Client: What is the target, and where does the antibody sit on it?

Consultant: It is an SGNH/GDSL hydrolase family protein from Sphingomonas, possibly just one domain of it. The site spans a helix, the strand that follows it, and a neighbouring arginine-rich stretch. Every structure and binding effect here is a computed prediction, presumably a reasonable guess, but not a measurement.

Client: The target sequence is: MLDCLLLGDSIATGIAAVLNAGGPICAVAARVGAGSGELAAQIAKAGPYPVTIVSMGTNDKRGSTGLDTNLANARMALGRARVLWVLPYDRRAAYSVTQVAFRFGDELIDLAGFATRDRIHPASYREVAAALPK

The starting antibody Fv, with each chain numbered sequentially, is: VH: QVQLVQSGAEVKKPGSSVKVSCKASGGIFFQNAFSWVRQAPGQGLEWMGGINLSYGTINYAQKFQGRVTITADESTSTAYMELSSLRSEDTAVYYCARTIIFSGTSSILDVWGQGTMVTVSS VL: QSVLTQPPSVSGAPGQRVTISCTGGNSDDGGGIIVHWYQQLPGAAPKLLIYGNILRPSGVPDRFSGSQSGTSASLAITGLQADDEADYYCQSSDSSDSQLFFGGGTQLTVL

A model of the two together, with the target as the first chain:
């Protein structure tokens, strides 16, 4: 099991619950309802991890500013970590997350490939966690 | 912005080997993955193999297993592909490409080098 | 097995819509196919055009779009322009992402 960190919003907390079900594998700095502006504080509190999973963008409202900048700044703060981005169901936010991932060569998983119950959360976090790169 | 610059064109005799380099800049080399793809004149794209520096893994296409060797030098940010026992059918443009893992079961080749022409003739 | 089938060629007039199909391959969970699309202009290296069936990287205009149904994926180009004349490749990987494979390519001619 890799030593890992979960950052971001409720989707990250849902993934973390599955990954940590057999005991603590990943540190969790994610918060239900977190917007991208909170990423810097989450990273500062948690410190560096070799593997970091980030879910963000769902709580950045349409017309708000700063999503792209906050994602880029967060990614720079993660430095040499292996980073996996979870693309939200919201396609505008997914586009922004994809841009930072491509800029830095990070890994992606797109929630759009998974059933949702409310267009925000996957119906099964177990299926999402099972599809994470190893 | 990541850029991939490849070594220059080569002319080789059958039975020899060729080693093509791919120097990366503007990115985080040791945490990225790279693929090698070739294209014979007038033909399609053919994946040869790849290296994932973050995972420390190397995969080769079954067709090239035993003839292709992929390596990397982190100190120079350079990936290499060596193809041995060259035949005229190996005449092709050889590309390197940065690889991004998508959804755990799929890889994207998002940044490509300019290509290296390798001509195998006697 | 891990074969992606594309038509060898398609053609369209300027301003029209064309589609290029890609059939076969594996999914990441046994569901629908997941493919990426590349454009190769004459004399150039391939360029990523569409990924994850439907997503566009920065700089790709929205007249390029992708879709997927079952074991088939499709690239659509609307408002066809002379500069779209190129070869188009779909690409996927096996279920463990240890082998990558391309379709045979589709030559697009703008009439």

That is our first template, meaning the best design so far. What does the mutation heavy-chain S103E do?

Consultant: Heavy-chain S103, in CDR-H3, makes a backbone-to-backbone hydrogen bond with target L108 on the strand. Glutamate is predicted to be strongly deleterious, so the template stays. The variant has no reliable bound pose to interpret, but a negative charge near target D110 could be repelled.

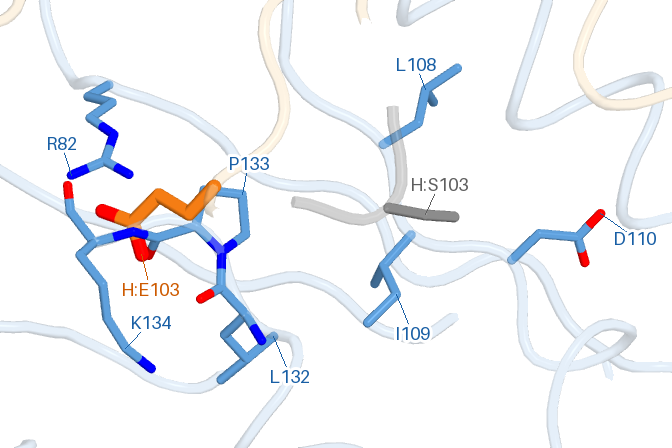
Heavy-chain S103E laid onto the template's pose near target L108, I109 and D110, with the old side chain gray, the new one orange and target residues blue. Throughout, dashed lines are the polar contacts of just the one model drawn; the text goes by what most predictions agree on, which may be fewer bonds.

Client: What about heavy-chain F30S?

Consultant: This CDR-H1 phenylalanine rests against target R80, in a loop. The mutation is predicted to be highly deleterious and is dropped. No convincing placement emerges for the antibody. An aromatic ring can stack on arginine's flat, charged end, and serine probably offers too little surface to replace it.

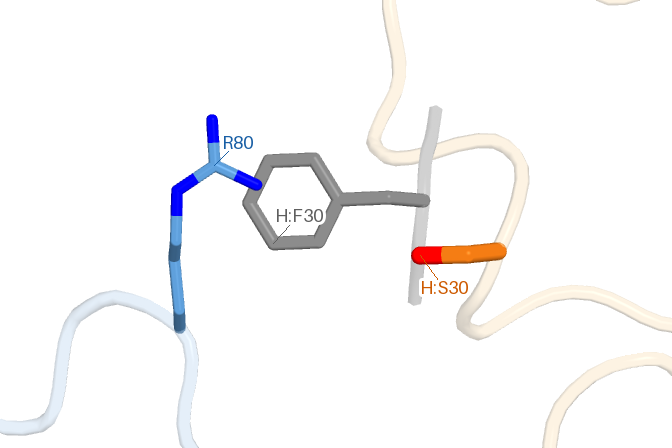
Heavy-chain F30S beside target R80.

Client: And heavy-chain I101N?

Consultant: Heavy-chain I101, in CDR-H3, lies against target E107 and shares a backbone hydrogen bond with target L108. A large deleterious effect is predicted, and isoleucine stays. The pose becomes uncertain. Beta-branched isoleucine favors an extended backbone more than asparagine does, so it may help CDR-H3 pair with the strand.

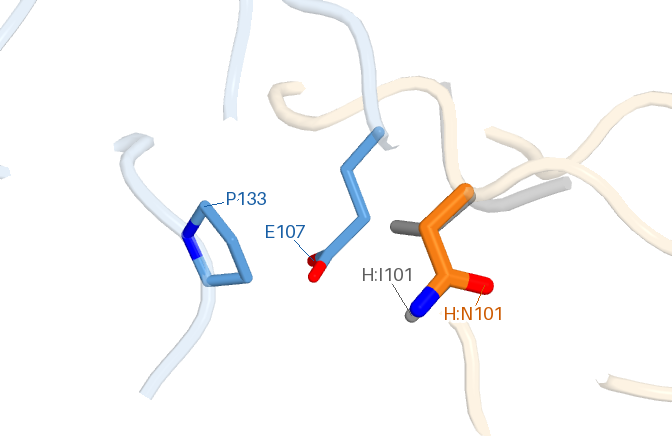
Heavy-chain I101N with target E107 and P133.

Client: How does heavy-chain S103N fare?

Consultant: The serine, again, has its backbone bond to target L108. Asparagine is predicted to be strongly beneficial, and this becomes the template. It keeps that bond and adds one to the backbone of target D110. A neutral amide can apparently reach farther than serine without bringing glutamate's charge.

Elsewhere, heavy-chain S54, Y55 and I100 gain contact with target R82, P133 and L108 respectively, while heavy-chain Y55 loses its hydrogen bond to target R82.

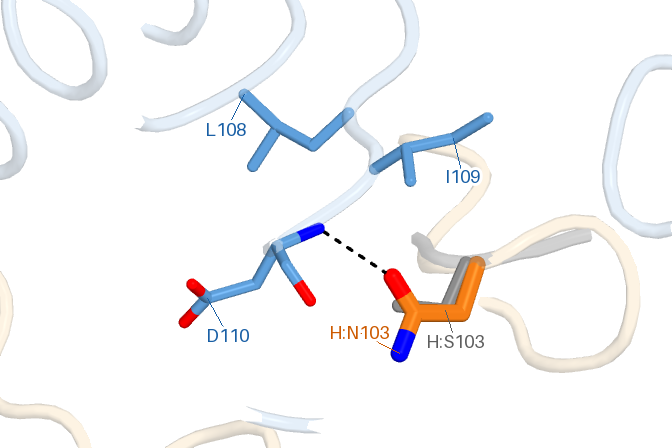
Heavy-chain S103N alongside target L108, I109 and D110.

Client: With that in place, what does heavy-chain F102W do?

Consultant: Heavy-chain F102, in CDR-H3, leans on target L108 and D110. Tryptophan is predicted to be deleterious, so it is not kept. It touches the same residues, but heavy-chain I100 loses contact with target L108. The bigger ring may push the loop out of its close fit.

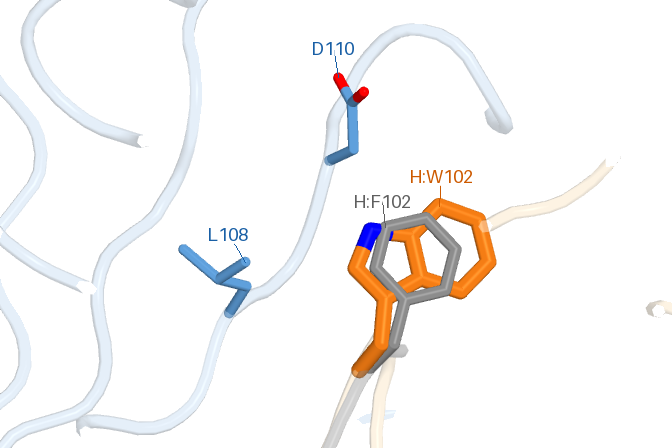
Heavy-chain F102W next to target L108 and D110.

Client: What happens with heavy-chain R98H?

Consultant: Heavy-chain R98, at the base of CDR-H3, hydrogen-bonds to the backbone of target F102 and lies against target G105, where the helix ends. The change is predicted to be severely deleterious and is discarded. Histidine loses the bond and only grazes target G105, and a bond from heavy-chain N32 to the backbone of target F104 also goes.

New contacts form, including heavy-chain I108 and light-chain P57 against target F102, but evidently do not compensate. Histidine is probably too short to reach the carbonyl at the helix end.

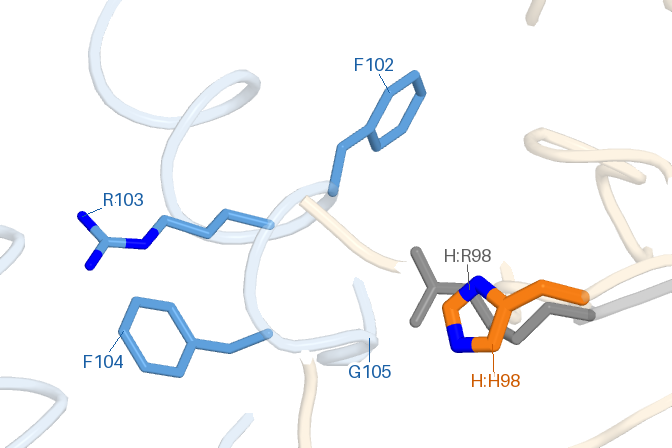
Heavy-chain R98H with target F102, R103, F104 and G105.

Client: And heavy-chain R98K?

Consultant: It replaces the same arginine, which engages target F102 and G105. Lysine is predicted to be deleterious, though less so than histidine, and the template is unchanged. It keeps the bond to target F102 but loses contact with target G105, and the heavy-chain N32 bond disappears again. Heavy-chain Y55 trades its contact with target P133 for a bond to target R82.

Length and positive charge seem to do part of the job, with arginine's broad guanidinium group supplying the rest.

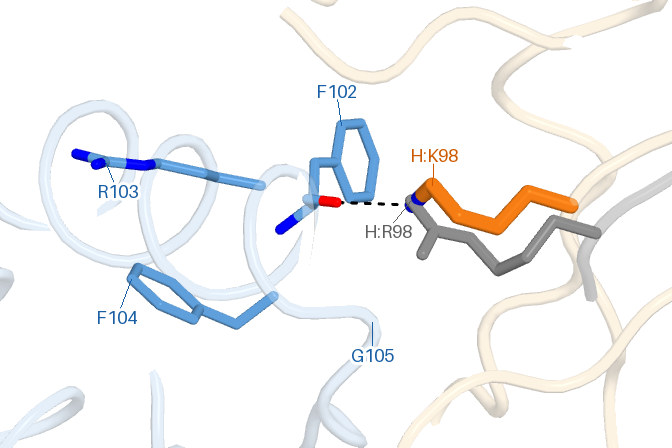
Heavy-chain R98K with target F102, R103, F104 and G105.

Client: What about heavy-chain I100K?

Consultant: This CDR-H3 isoleucine nestles against target F102, G105 and L108, between helix and strand. The mutation is predicted to be very deleterious and is left behind. There is no dependable pose, but burying a charge in that nonpolar patch would likely be costly.

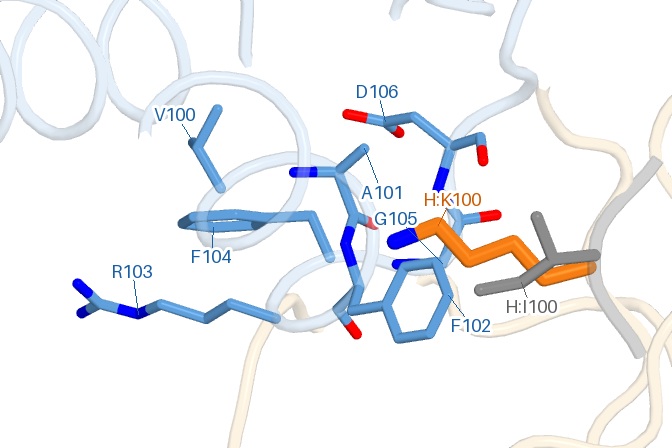
Heavy-chain I100K laid onto the template's pose near target A101, F102, G105 and D106.

Client: How about its neighbour, heavy-chain T99G?

Consultant: That threonine has no lasting contact with the target. Glycine is predicted to be neutral, so the template stands. It makes no steady contact either, and the loop seems to tolerate losing this side chain.

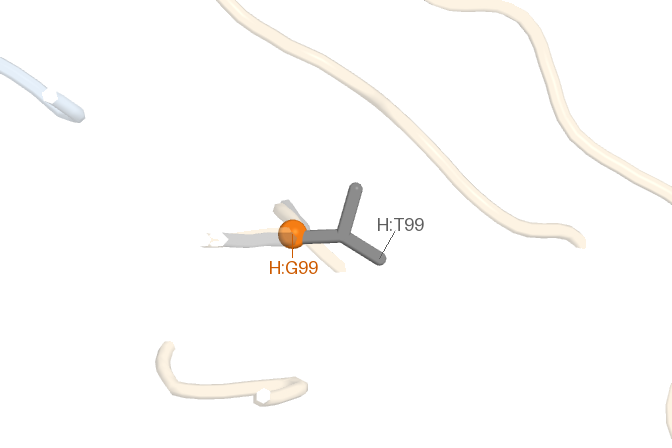
Heavy-chain T99G, with no target residue close enough to be drawn.

Client: What does light-chain S58R do?

Consultant: Light-chain S58, in CDR-L2, only brushes target Q99 on the helix. The predicted effect is neutral, and the mutation is not adopted. Arginine does settle against target Q99, but a flexible side chain at the rim may gain little from such contact.

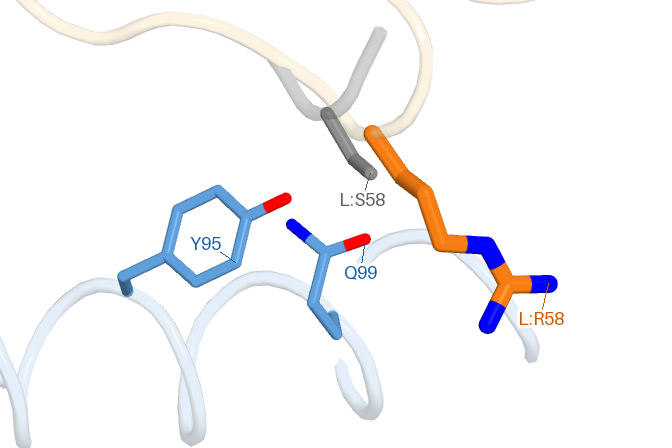
Light-chain S58R near target Y95 and Q99.

Client: And heavy-chain F102L?

Consultant: The template still has phenylalanine there, against target L108 and D110. Leucine is predicted to be beneficial and joins heavy-chain N103 in the template. It keeps the contact with target L108 and gives up the one with target D110. Heavy-chain S54 gains a hydrogen bond to target R82, while heavy-chain Q31 slips off target R80.

Taken with the tryptophan trial, this suggests that a modest hydrophobic side chain fits this spot better than a large ring.

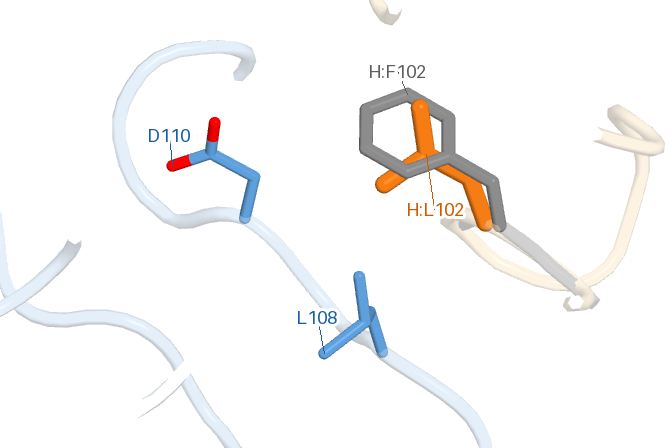
Heavy-chain F102L next to target L108 and D110.

Client: What happens with heavy-chain I100T?

Consultant: The isoleucine bridges target F102, G105 and L108. Threonine is predicted to be strongly deleterious, and we keep isoleucine. Of those contacts only target F102 remains. Light-chain P57 also comes to touch that residue, and heavy-chain S54 loses its bond to target R82.

Threonine is still beta-branched, but smaller and more polar. Together with the lysine trial, that points to a need for nonpolar bulk.

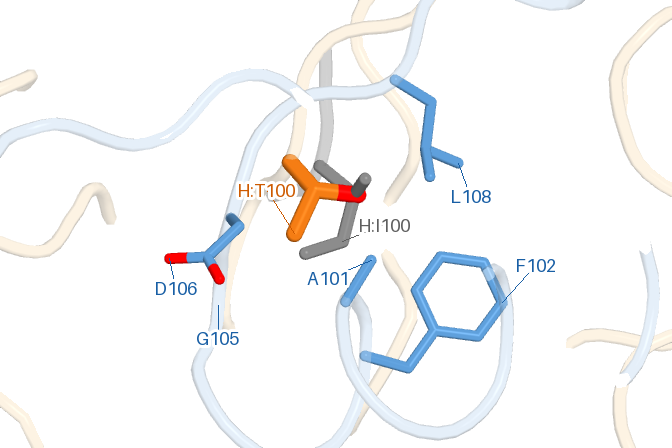
Heavy-chain I100T with target F102, G105 and L108.

Client: What does heavy-chain F30S do on the present template?

Consultant: The ring still rests on target R80. Once more the mutation is predicted to be highly deleterious, so it is set aside. This time the serine hydrogen-bonds to target R80, yet that bond seems a poor substitute for broad aromatic contact.

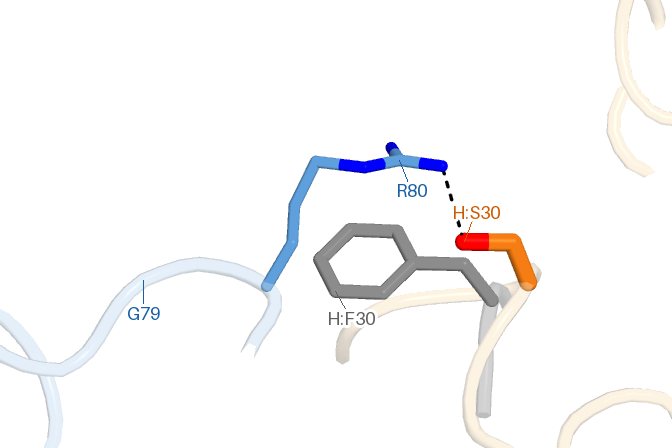
Heavy-chain F30S beside target G79 and R80.

Client: And light-chain L55E?

Consultant: This CDR-L2 leucine makes only glancing contact with target R91 and D110. Glutamate is predicted to be beneficial and is carried into the template. It forms a salt bridge with target R91, which presumably outweighs the like charge of target D110 nearby. The gain comes even though light-chain L48 loses contact with target F102, and light-chain Y51 loses its hydrogen bond and packing with target T98.

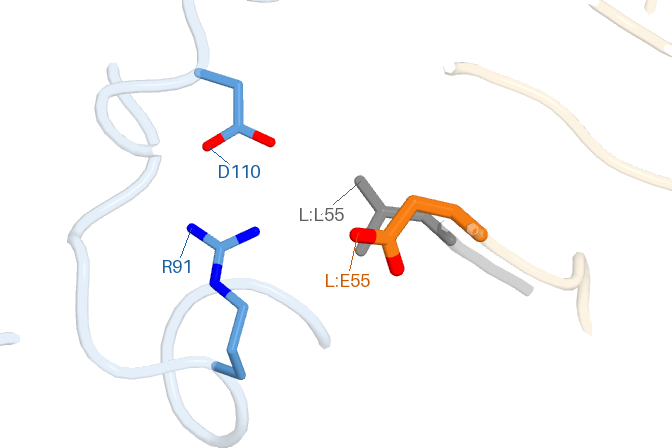
Light-chain L55E with target R91 and D110.

Client: Which design comes out best overall?

Consultant: The one carrying heavy-chain S103N, heavy-chain F102L and light-chain L55E. It is predicted to bind far better than the start, with a confidently modelled interface.

Its sequence is: VH: QVQLVQSGAEVKKPGSSVKVSCKASGGIFFQNAFSWVRQAPGQGLEWMGGINLSYGTINYAQKFQGRVTITADESTSTAYMELSSLRSEDTAVYYCARTIILNGTSSILDVWGQGTMVTVSS VL: QSVLTQPPSVSGAPGQRVTISCTGGNSDDGGGIIVHWYQQLPGAAPKLLIYGNIERPSGVPDRFSGSQSGTSASLAITGLQADDEADYYCQSSDSSDSQLFFGGGTQLTVL

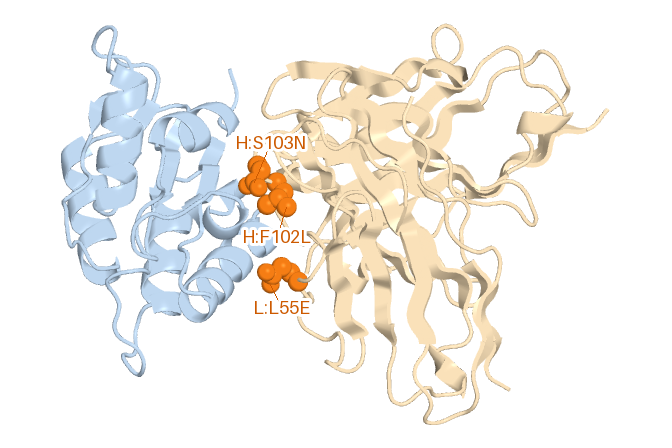
The whole final complex, with the target pale blue, the antibody pale orange and the side chains that differ from the start as orange spheres.

Client: So what does this target want from a binder?

Consultant: The predictions favor a CDR-H3 that pairs with the backbone of target L108 and covers the adjoining helix end. That means arginine at heavy-chain 98 for the backbone of target F102, and isoleucine at heavy-chain 100 and 101 for packing across helix and strand. Heavy-chain 102 does best with a compact hydrophobe such as leucine, and heavy-chain 103 with a neutral amide that reaches the backbone of target D110.

Around that core, they favor an aromatic ring at heavy-chain 30 against target R80, and an acid at light-chain 55 facing target R91. Heavy-chain N32, S54, Y55 and E74 add polar contacts in the final model, though no trial tests them.

They disfavor polar or charged replacements for the two isoleucines, serine at heavy-chain 30, histidine or lysine at heavy-chain 98, extra bulk at heavy-chain 102 and an acid at heavy-chain 103. Charge seems to help where it has a partner: glutamate near target D110 is favored only where it also pairs with target R91.